# Reshaping a minibinder for a Porphyromonas phosphopantetheinyl transferase

A tryptophan stands out in this binding site, a large aromatic side chain on a surface rich in arginine, lysine and glutamate. It belongs to the target, a 4'-phosphopantetheinyl transferase family protein from Porphyromonas. The binder is a three-helix miniprotein of 67 residues. Every structure and effect on binding described here comes from computation, with no experiment behind it.

Target sequence: MLPRASSVQIEQVEGLPDGIALYLCRFTSKGRKEQLSGERKEQLNRGRELVLHLIQEALSLPSPPELAHHPSGAPFLPQHPEKSISISHAEGVVAVLLAPSTYRLGVDVERRRPQLLRVQTKYLHDDELPMLFPSVPGELTALTLLWSAKEALFKLLQPPSQSLLDFHLKDFSLLPSALGRIGLFPSAPHPALCASDCSSFAAPDQPSPSDLRPFSSGLLTFEASSSSSRLVPLSFNLYDDFLLTYCWTRE

Starting binder: MTDKEIFIVMASLNKLVDTAEKNGDEEDKEIVREYDKILDDEENFTEDLEKLKNKVKEKYGDEFFFY

Computed backbone of the complex, before any changes:
Amino acid sequence: MLPRASSVQIEQVEGLPDGIALYLCRFTSKGRKEQLSGERKEQLNRGRELVLHLIQEALSLPSPPELAHHPSGAPFLPQHPEKSISISHAEGVVAVLLAPSTYRLGVDVERRRPQLLRVQTKYLHDDELPMLFPSVPGELTALTLLWSAKEALFKLLQPPSQSLLDFHLKDFSLLPSALGRIGLFPSAPHPALCASDCSSFAAPDQPSPSDLRPFSSGLLTFEASSSSSRLVPLSFNLYDDFLLTYCWTRE
Amino acid sequence: MTDKEIFIVMASLNKLVDTAEKNGDEEDKEIVREYDKILDDEENFTEDLEKLKNKVKEKYGDEFFFY
């Protein structure tokens, strides 16, 4: 059995409606020589194991659940048809959004991506970036937020033929408390994760002790032109090293 | 490629960009270099992205593009 990379810290994002839960898991990846050989396939397997562990903890299951995918690529839990799930990961972080199956869900985590400067016209209308920047600090942060929001909306709506240009930002607001951080749940060692030496959780260049709370959060409102003109709200949290977008709709 | 397919492929390749420098083999790093060139080439963007998608699919299977 391969050792796990490090200890994990699970954080539950607060402020969601009853029955809807969003979990963040931060981790460090180790740059060992053993990891370089066959590394990418092994890393994907460890990523899947971490997601299963997070779902197991979130649902208080005695063992990791089975995770499957629809032909569209969207995840589901065959043993828990009463639950809807959306999953996203980026370097050093995994997000899992869970709700009753009466909800559709979208979640995305992103690091700031300089590549988005070169492809704006493929996913943005001309009026969207000016709505956010400079109120959202940093042009790249605003571009990445819009990309992440549309990725989460795509997961929420799962349109068969829809362009990201079919999502049009109509409004945004920042929540009044950028310092109104939500309490963290302490992480507990999981048996599979405790099989490895996890003396350090944070990446080497993160501040110590890590502030695991967002420095800003807010709401975006999009119009989706592929369905009857409906406004779709989407929440976001800005962290020092990544951003998180999340949304749900009852259907 | 449809706009939907372009988005899925770009979203998946962006995740590879994040990990290939640190944990990728030489093929992964070449894929990232090809992706970077594609982003600057407006004329052949869609055709070249489809070729790169197929290269990635051959290496990692369809699961690479799941979300």

The binder's first helix lays F7 and M10 against that tryptophan, target W147, while binder K15 and D18 form salt bridges with target E110 and R113, respectively. The second helix presents D36 and D40 to target R118, and the binder's last residue, Y67, rests against target G73, A74, F154 and K155. Each variant is built on and compared with the current lead, initially this starting design.

## K22A/N23F/D40K/Y67W

With K22A/N23F/D40K/Y67W, predicted binding is weaker. K22A removes a salt bridge to target E91, and D40K puts a positive charge beside target R118, which also loses its bridge to binder D36. Binder F23 gains a backbone hydrogen bond with target R40, and binder W67 reaches target S72 and Q158. The lost charge pairs plausibly outweigh these additions, and the starting design remains the current lead.

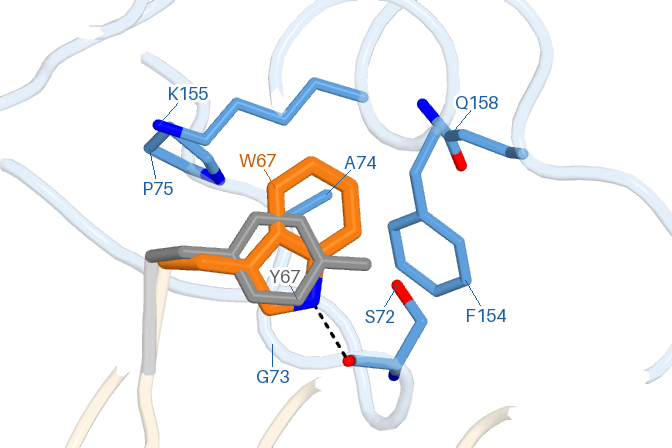
Y67W is shown with the old side chain in gray, the new one in orange, and target residues including S72, F154 and Q158 in blue. Throughout, dashed lines are the polar contacts of just the one model drawn; only those that persist from model to model count as bonds in the text.

## N14F/T19E

The predicted effect of N14F/T19E is positive. On the first helix, binder N14 touches only target R113, whereas phenylalanine extends across Q115, L116 and W147 as well. T19E turns a hydrogen bond with target R40 into a salt bridge. Covering a hydrophobic patch and pairing opposite charges could each help, and both swaps are carried forward.

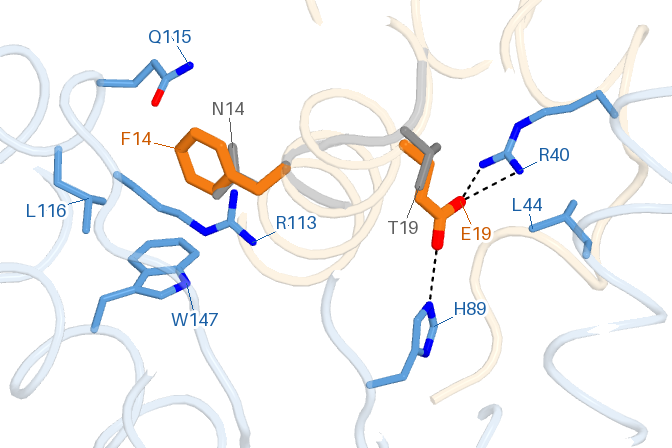
N14F and T19E appear with target R40, R113, Q115, L116 and W147.

## F14I/K15R/E19F/L39A

F14I/K15R/E19F/L39A is predicted to be severely damaging. Binder K15 hydrogen-bonds to the backbone of target H89 and V109 and pairs with E110. Arginine keeps the charge but loses those interactions, perhaps because its broad tip fits poorly. F14I gives up target R113 and Q115, E19F removes the bridge to target R40, and L39A withdraws from target Q115 and V119. No single swap can take the blame.

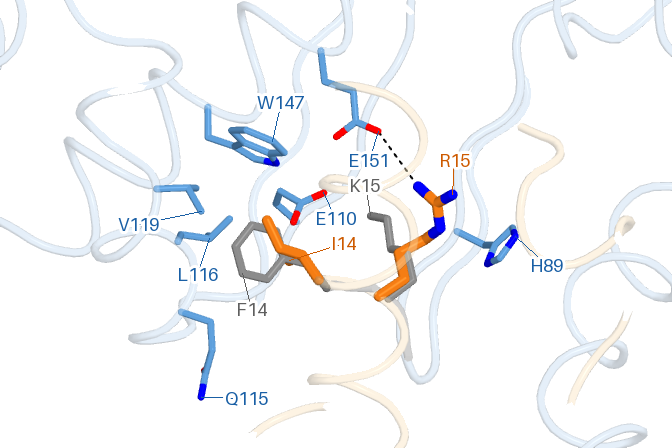
F14I and K15R are drawn among target H89, E110, L116 and W147.

## K15Y/D40L

K15Y/D40L makes predicted binding much weaker. Tyrosine leans against target H89 and A90 but reproduces none of the lysine's polar bonds. On the second helix, leucine touches target R118 without the aspartate's salt bridge. Both swaps trade a charge pair for simple contact, which probably suits these polar surfaces poorly.

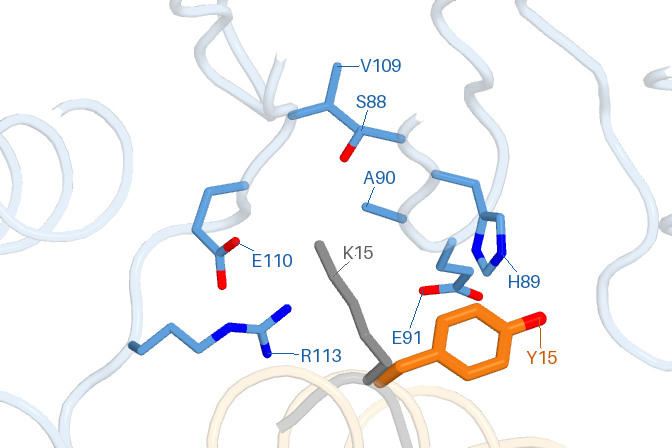
K15Y sits beside target H89, A90, V109 and E110.

## K4L/F14E

For K4L/F14E, the predicted effect is strongly negative. Binder E14 gains a salt bridge to target R113 but leaves L116 and W147 without the ring that covered them. K4L preserves contact with target F154 and loses a backbone hydrogen bond with Q162. A new charge pair seems a poor exchange for buried hydrophobic surface here.

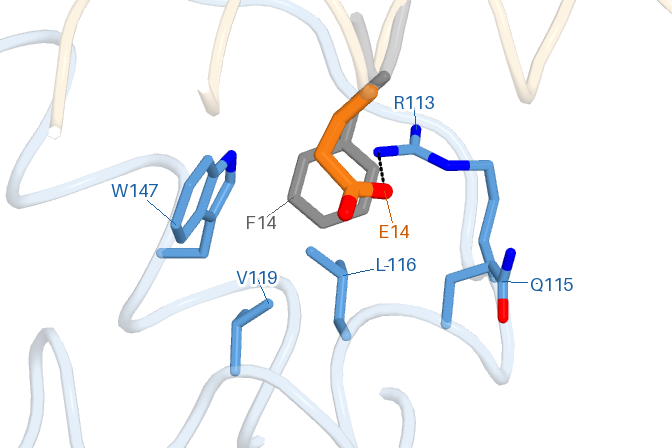
F14E is shown with target R113, Q115, L116, V119 and W147.

## D3S/F14N

D3S/F14N is predicted to be damaging. Serine touches target S163 much as the aspartate does, while restoring asparagine at binder position 14 gives up target Q115, L116 and W147. Binder E19 is still present, so this result suggests that the phenylalanine contributes to the earlier gain.

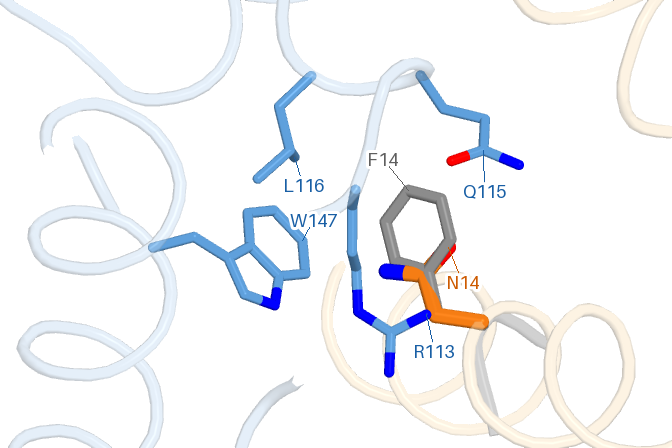
F14N faces target R113, Q115, L116 and W147.

## D18W/Y67M

Predicted binding is far weaker with D18W/Y67M. Binder W18 finds target E91 and R111 but forfeits the aspartate's salt bridge to R113. At the binder's tail, methionine retains only target K155, losing the backbone hydrogen bond to G73 and the contacts with A74 and F154. Either the missing charge or the loosened tail could account for the drop.

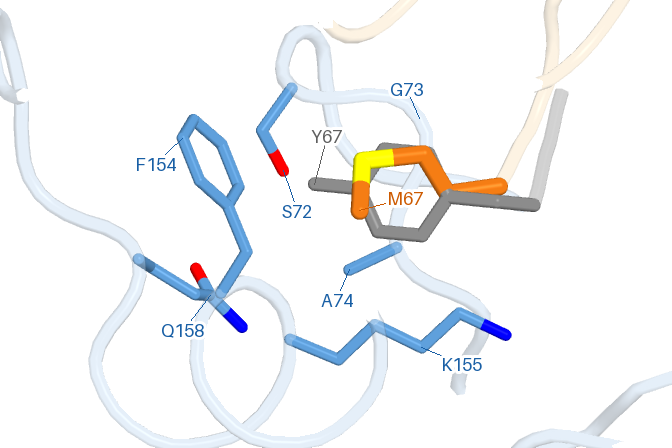
Y67M appears near target G73, A74, F154 and K155.

## N23V/D28Y/D40E/K59E

N23V/D28Y/D40E/K59E has a large negative predicted effect. Binder positions 23, 28 and 59 have no persistent target contact beforehand and at most graze it afterward, while binder E40 keeps the bridge to target R118. Elsewhere, binder I8 loses target F154, and binder D36 loses a backbone hydrogen bond to target R118. These modest changes do not explain so large a drop.

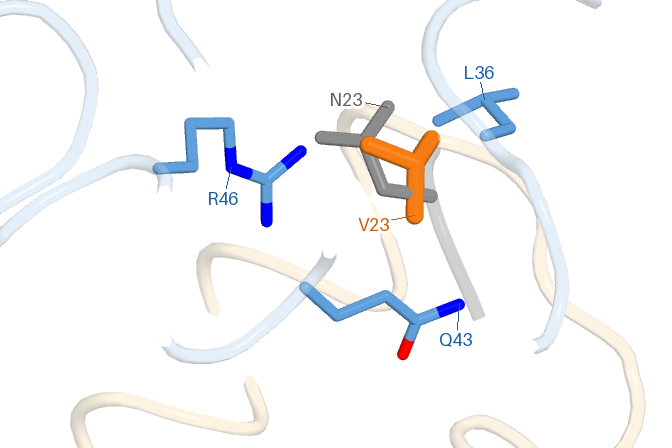
N23V is drawn with target L36, Q43 and R46.

## A11S/N23Y

With A11S/N23Y, predicted binding is stronger. Binder A11 only brushes target W147 and E151, and serine adds a hydroxyl that hydrogen-bonds to E151 with little extra bulk. Farther along the first helix, tyrosine reaches target S29 and R32 from a previously idle position. Either could supply the gain, and both join the current lead.

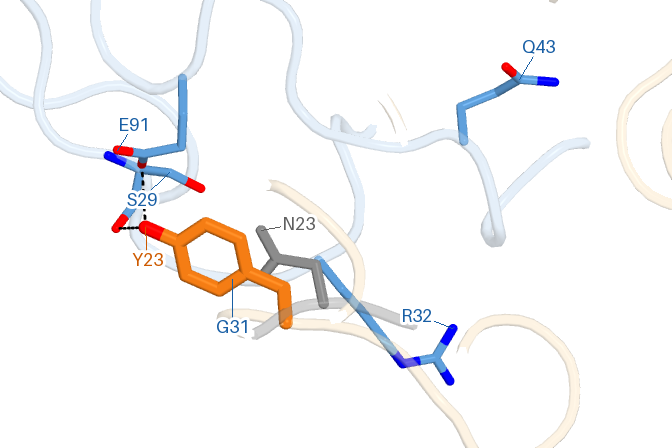
N23Y is shown among target S29, R32, Q43 and E91.

## D3A/Y67W

The predicted effect of D3A/Y67W is negative. Alanine still touches target S163, and tryptophan keeps most of the tyrosine's contacts while adding target Q158 and a hydrogen bond to the S72 backbone. Binder E19 also changes partners, from target R46 to R40. The contacts offer no clear cause, a reminder that a longer list of interactions need not mean a better design.

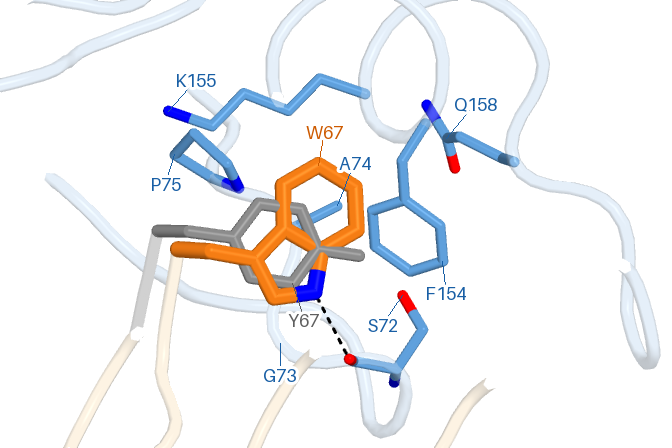
Y67W lies alongside target S72, G73, F154, K155 and Q158.

## L39I/F66Y

L39I/F66Y is predicted to be tolerated, with essentially no change. Isoleucine keeps target Q115 and V119 and adds R118, while tyrosine in the binder's tail keeps target H69 but loses G73. The swaps may offset each other or both matter little. Neither is carried forward from this variant.

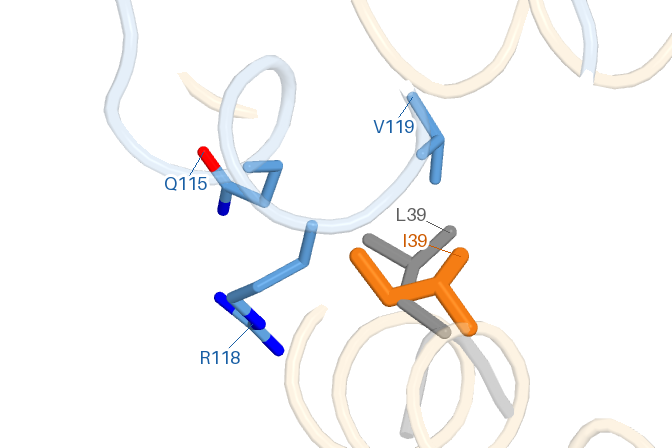
L39I appears with target Q115, R118 and V119.

## D3Y/S11H/L16W/Y67Q

D3Y/S11H/L16W/Y67Q leaves predicted binding much weaker. Binder Q67 preserves the backbone hydrogen bond with target G73 but loses S72, A74 and F154. S11H exchanges a hydrogen bond to target E151 for one to D108 and brings a bulkier group against W147. Binder Y3 stays on target S163, and binder W16 meets target R40. Losing the terminal ring and crowding position 11 are both plausible costs.

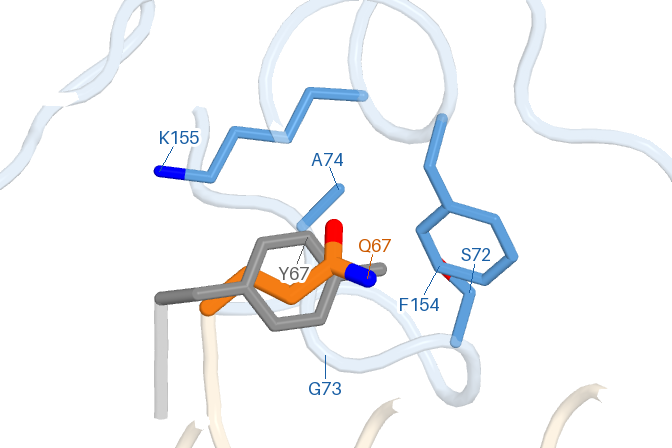
Y67Q is drawn beside target S72, G73, A74, F154 and K155.

## F14I/K22H

F14I/K22H is predicted to be very damaging. Of the target patch under the phenylalanine, isoleucine reaches only W147. Histidine remains against target E91 but loses the lysine's salt bridge. Although the costs cannot be separated, hydrophobicity alone appears insufficient at binder position 14, where the ring's reach and flat face probably matter.

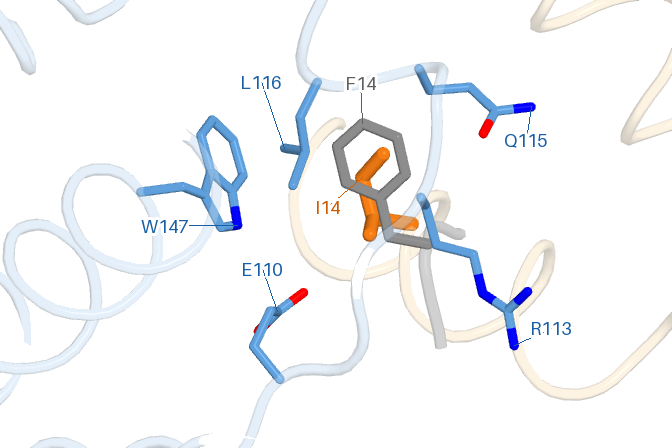
F14I is shown near target R113, Q115, L116 and W147.

## D3E/F7I/K22T/D36E

Predicted binding is about unchanged with D3E/F7I/K22T/D36E, so the current lead stays. Binder I7 gives up target W147 and E151 while keeping F154 and L164, and binder E3 still touches target S163. K22T loses the bridge to target E91, whereas D36E keeps target R118 and adds a hydrogen bond to Q115. In this combination, both the ring at binder position 7 and the charge at 22 seem dispensable.

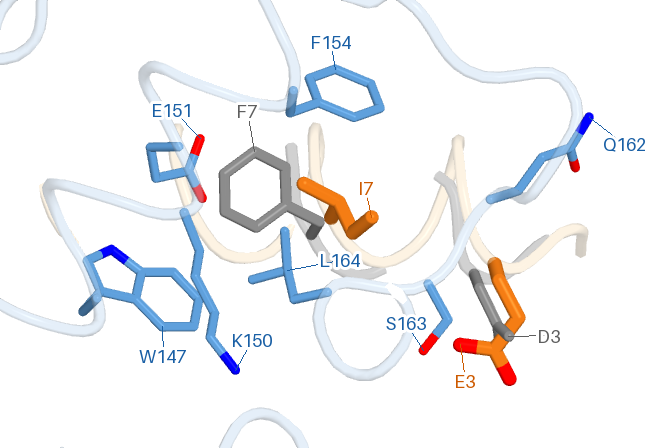
F7I and D3E appear with target W147, F154, S163 and L164.

## K4E/F7T/V17S/L39I

K4E/F7T/V17S/L39I is predicted to be advantageous. Binder S17 hydrogen-bonds to target Q115, which valine only grazes, and binder I39 adds target R118. Binder E4 keeps target F154, while binder T7 holds target F154 and L164 but releases W147 and E151. Binder M10 and F14 both gain contact with target V119, suggesting that the first helix settles a little differently. No swap is isolated, and all four enter the current lead.

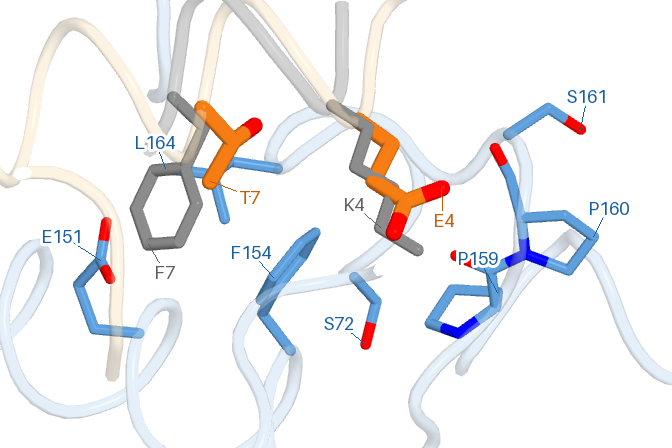
F7T and K4E are drawn among target E151, F154, P160 and L164.

## K15L/K22M/Y60W/F64W

The predicted effect of K15L/K22M/Y60W/F64W is sharply negative. Leucine touches target H89 and A90 but cannot make the lysine's hydrogen bonds or its bridge to E110. Methionine likewise drops the bridge to target E91. The new tryptophans lie more fully against target R40 than the residues they replace, but apparently cannot repay the lost polar bonds.

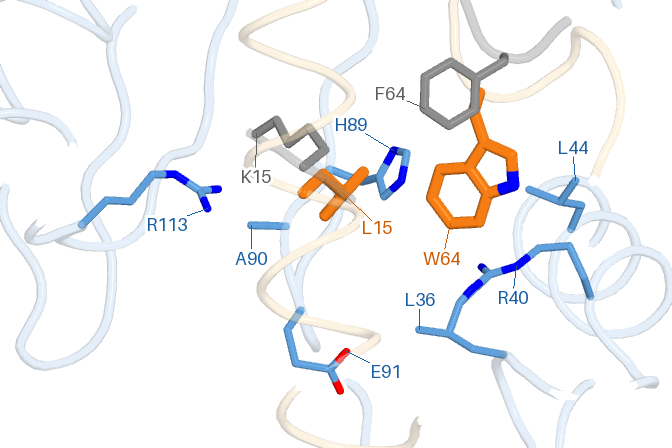
K15L and F64W are shown with target R40, L44, H89 and A90.

## E4K/F14Q

With E4K/F14Q, predicted binding is weaker. The restored lysine adds target P159 and a backbone hydrogen bond with Q162. Binder Q14 still touches target W147 and gains a backbone hydrogen bond to R113, but loses Q115, L116 and V119. Binder D18 also loses its bridge to target R113. Reduced coverage of the hydrophobic patch is again a likely cause.

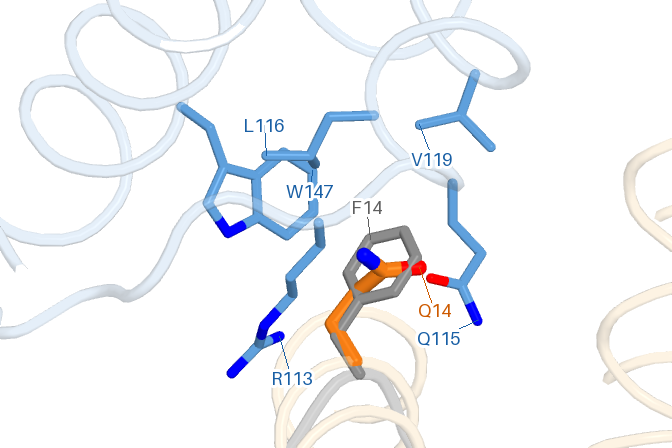
F14Q sits among target R113, Q115, L116, V119 and W147.

## The final design and what the target favors

The best design overall carries K4E/F7T/A11S/N14F/V17S/T19E/N23Y/L39I. Its predicted binding is much stronger than that of the start, and its interface is modelled with confidence.

Final binder: MTDEEITIVMSSLFKLSDEAEKYGDEEDKEIVREYDKIIDDEENFTEDLEKLKNKVKEKYGDEFFFY

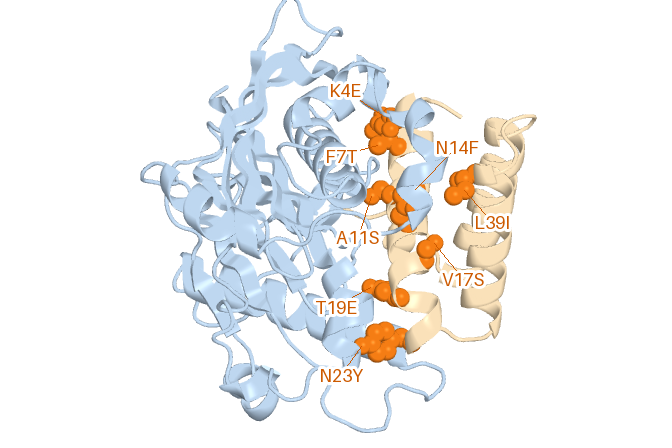
The final complex shows the target in pale blue and the binder in pale orange, with side chains that differ from the start as orange spheres.

The predictions favor an interface built around neighboring residues on the binder's first helix. Position 14 does best with phenylalanine spanning target R113, Q115, L116, V119 and W147. Position 15 does best with lysine, which bonds to the backbone of target H89 and V109 and pairs with E110. At the tail, binder Y67 is favored against target G73, A74, F154 and K155. Every variant replacing one of these three fares worse in the predictions, though always in company with other swaps.

Around this core, the predictions favor small hydrogen-bonding side chains at binder positions 11 and 17, facing target E151 and Q115. They also favor acids opposite the target's arginines: binder 18 for R113, 19 for R40, and 36 and 40 for R118. Binder position 39 accepts leucine or isoleucine, position 7 needs no ring, and tyrosine suits position 23, although its modelled partners vary.

The changes to avoid, on these predictions, are trading the ring at binder position 14 for a smaller or polar group, replacing lysine 15 even with arginine, exchanging the terminal tyrosine, and giving up salt bridges for hydrophobic bulk.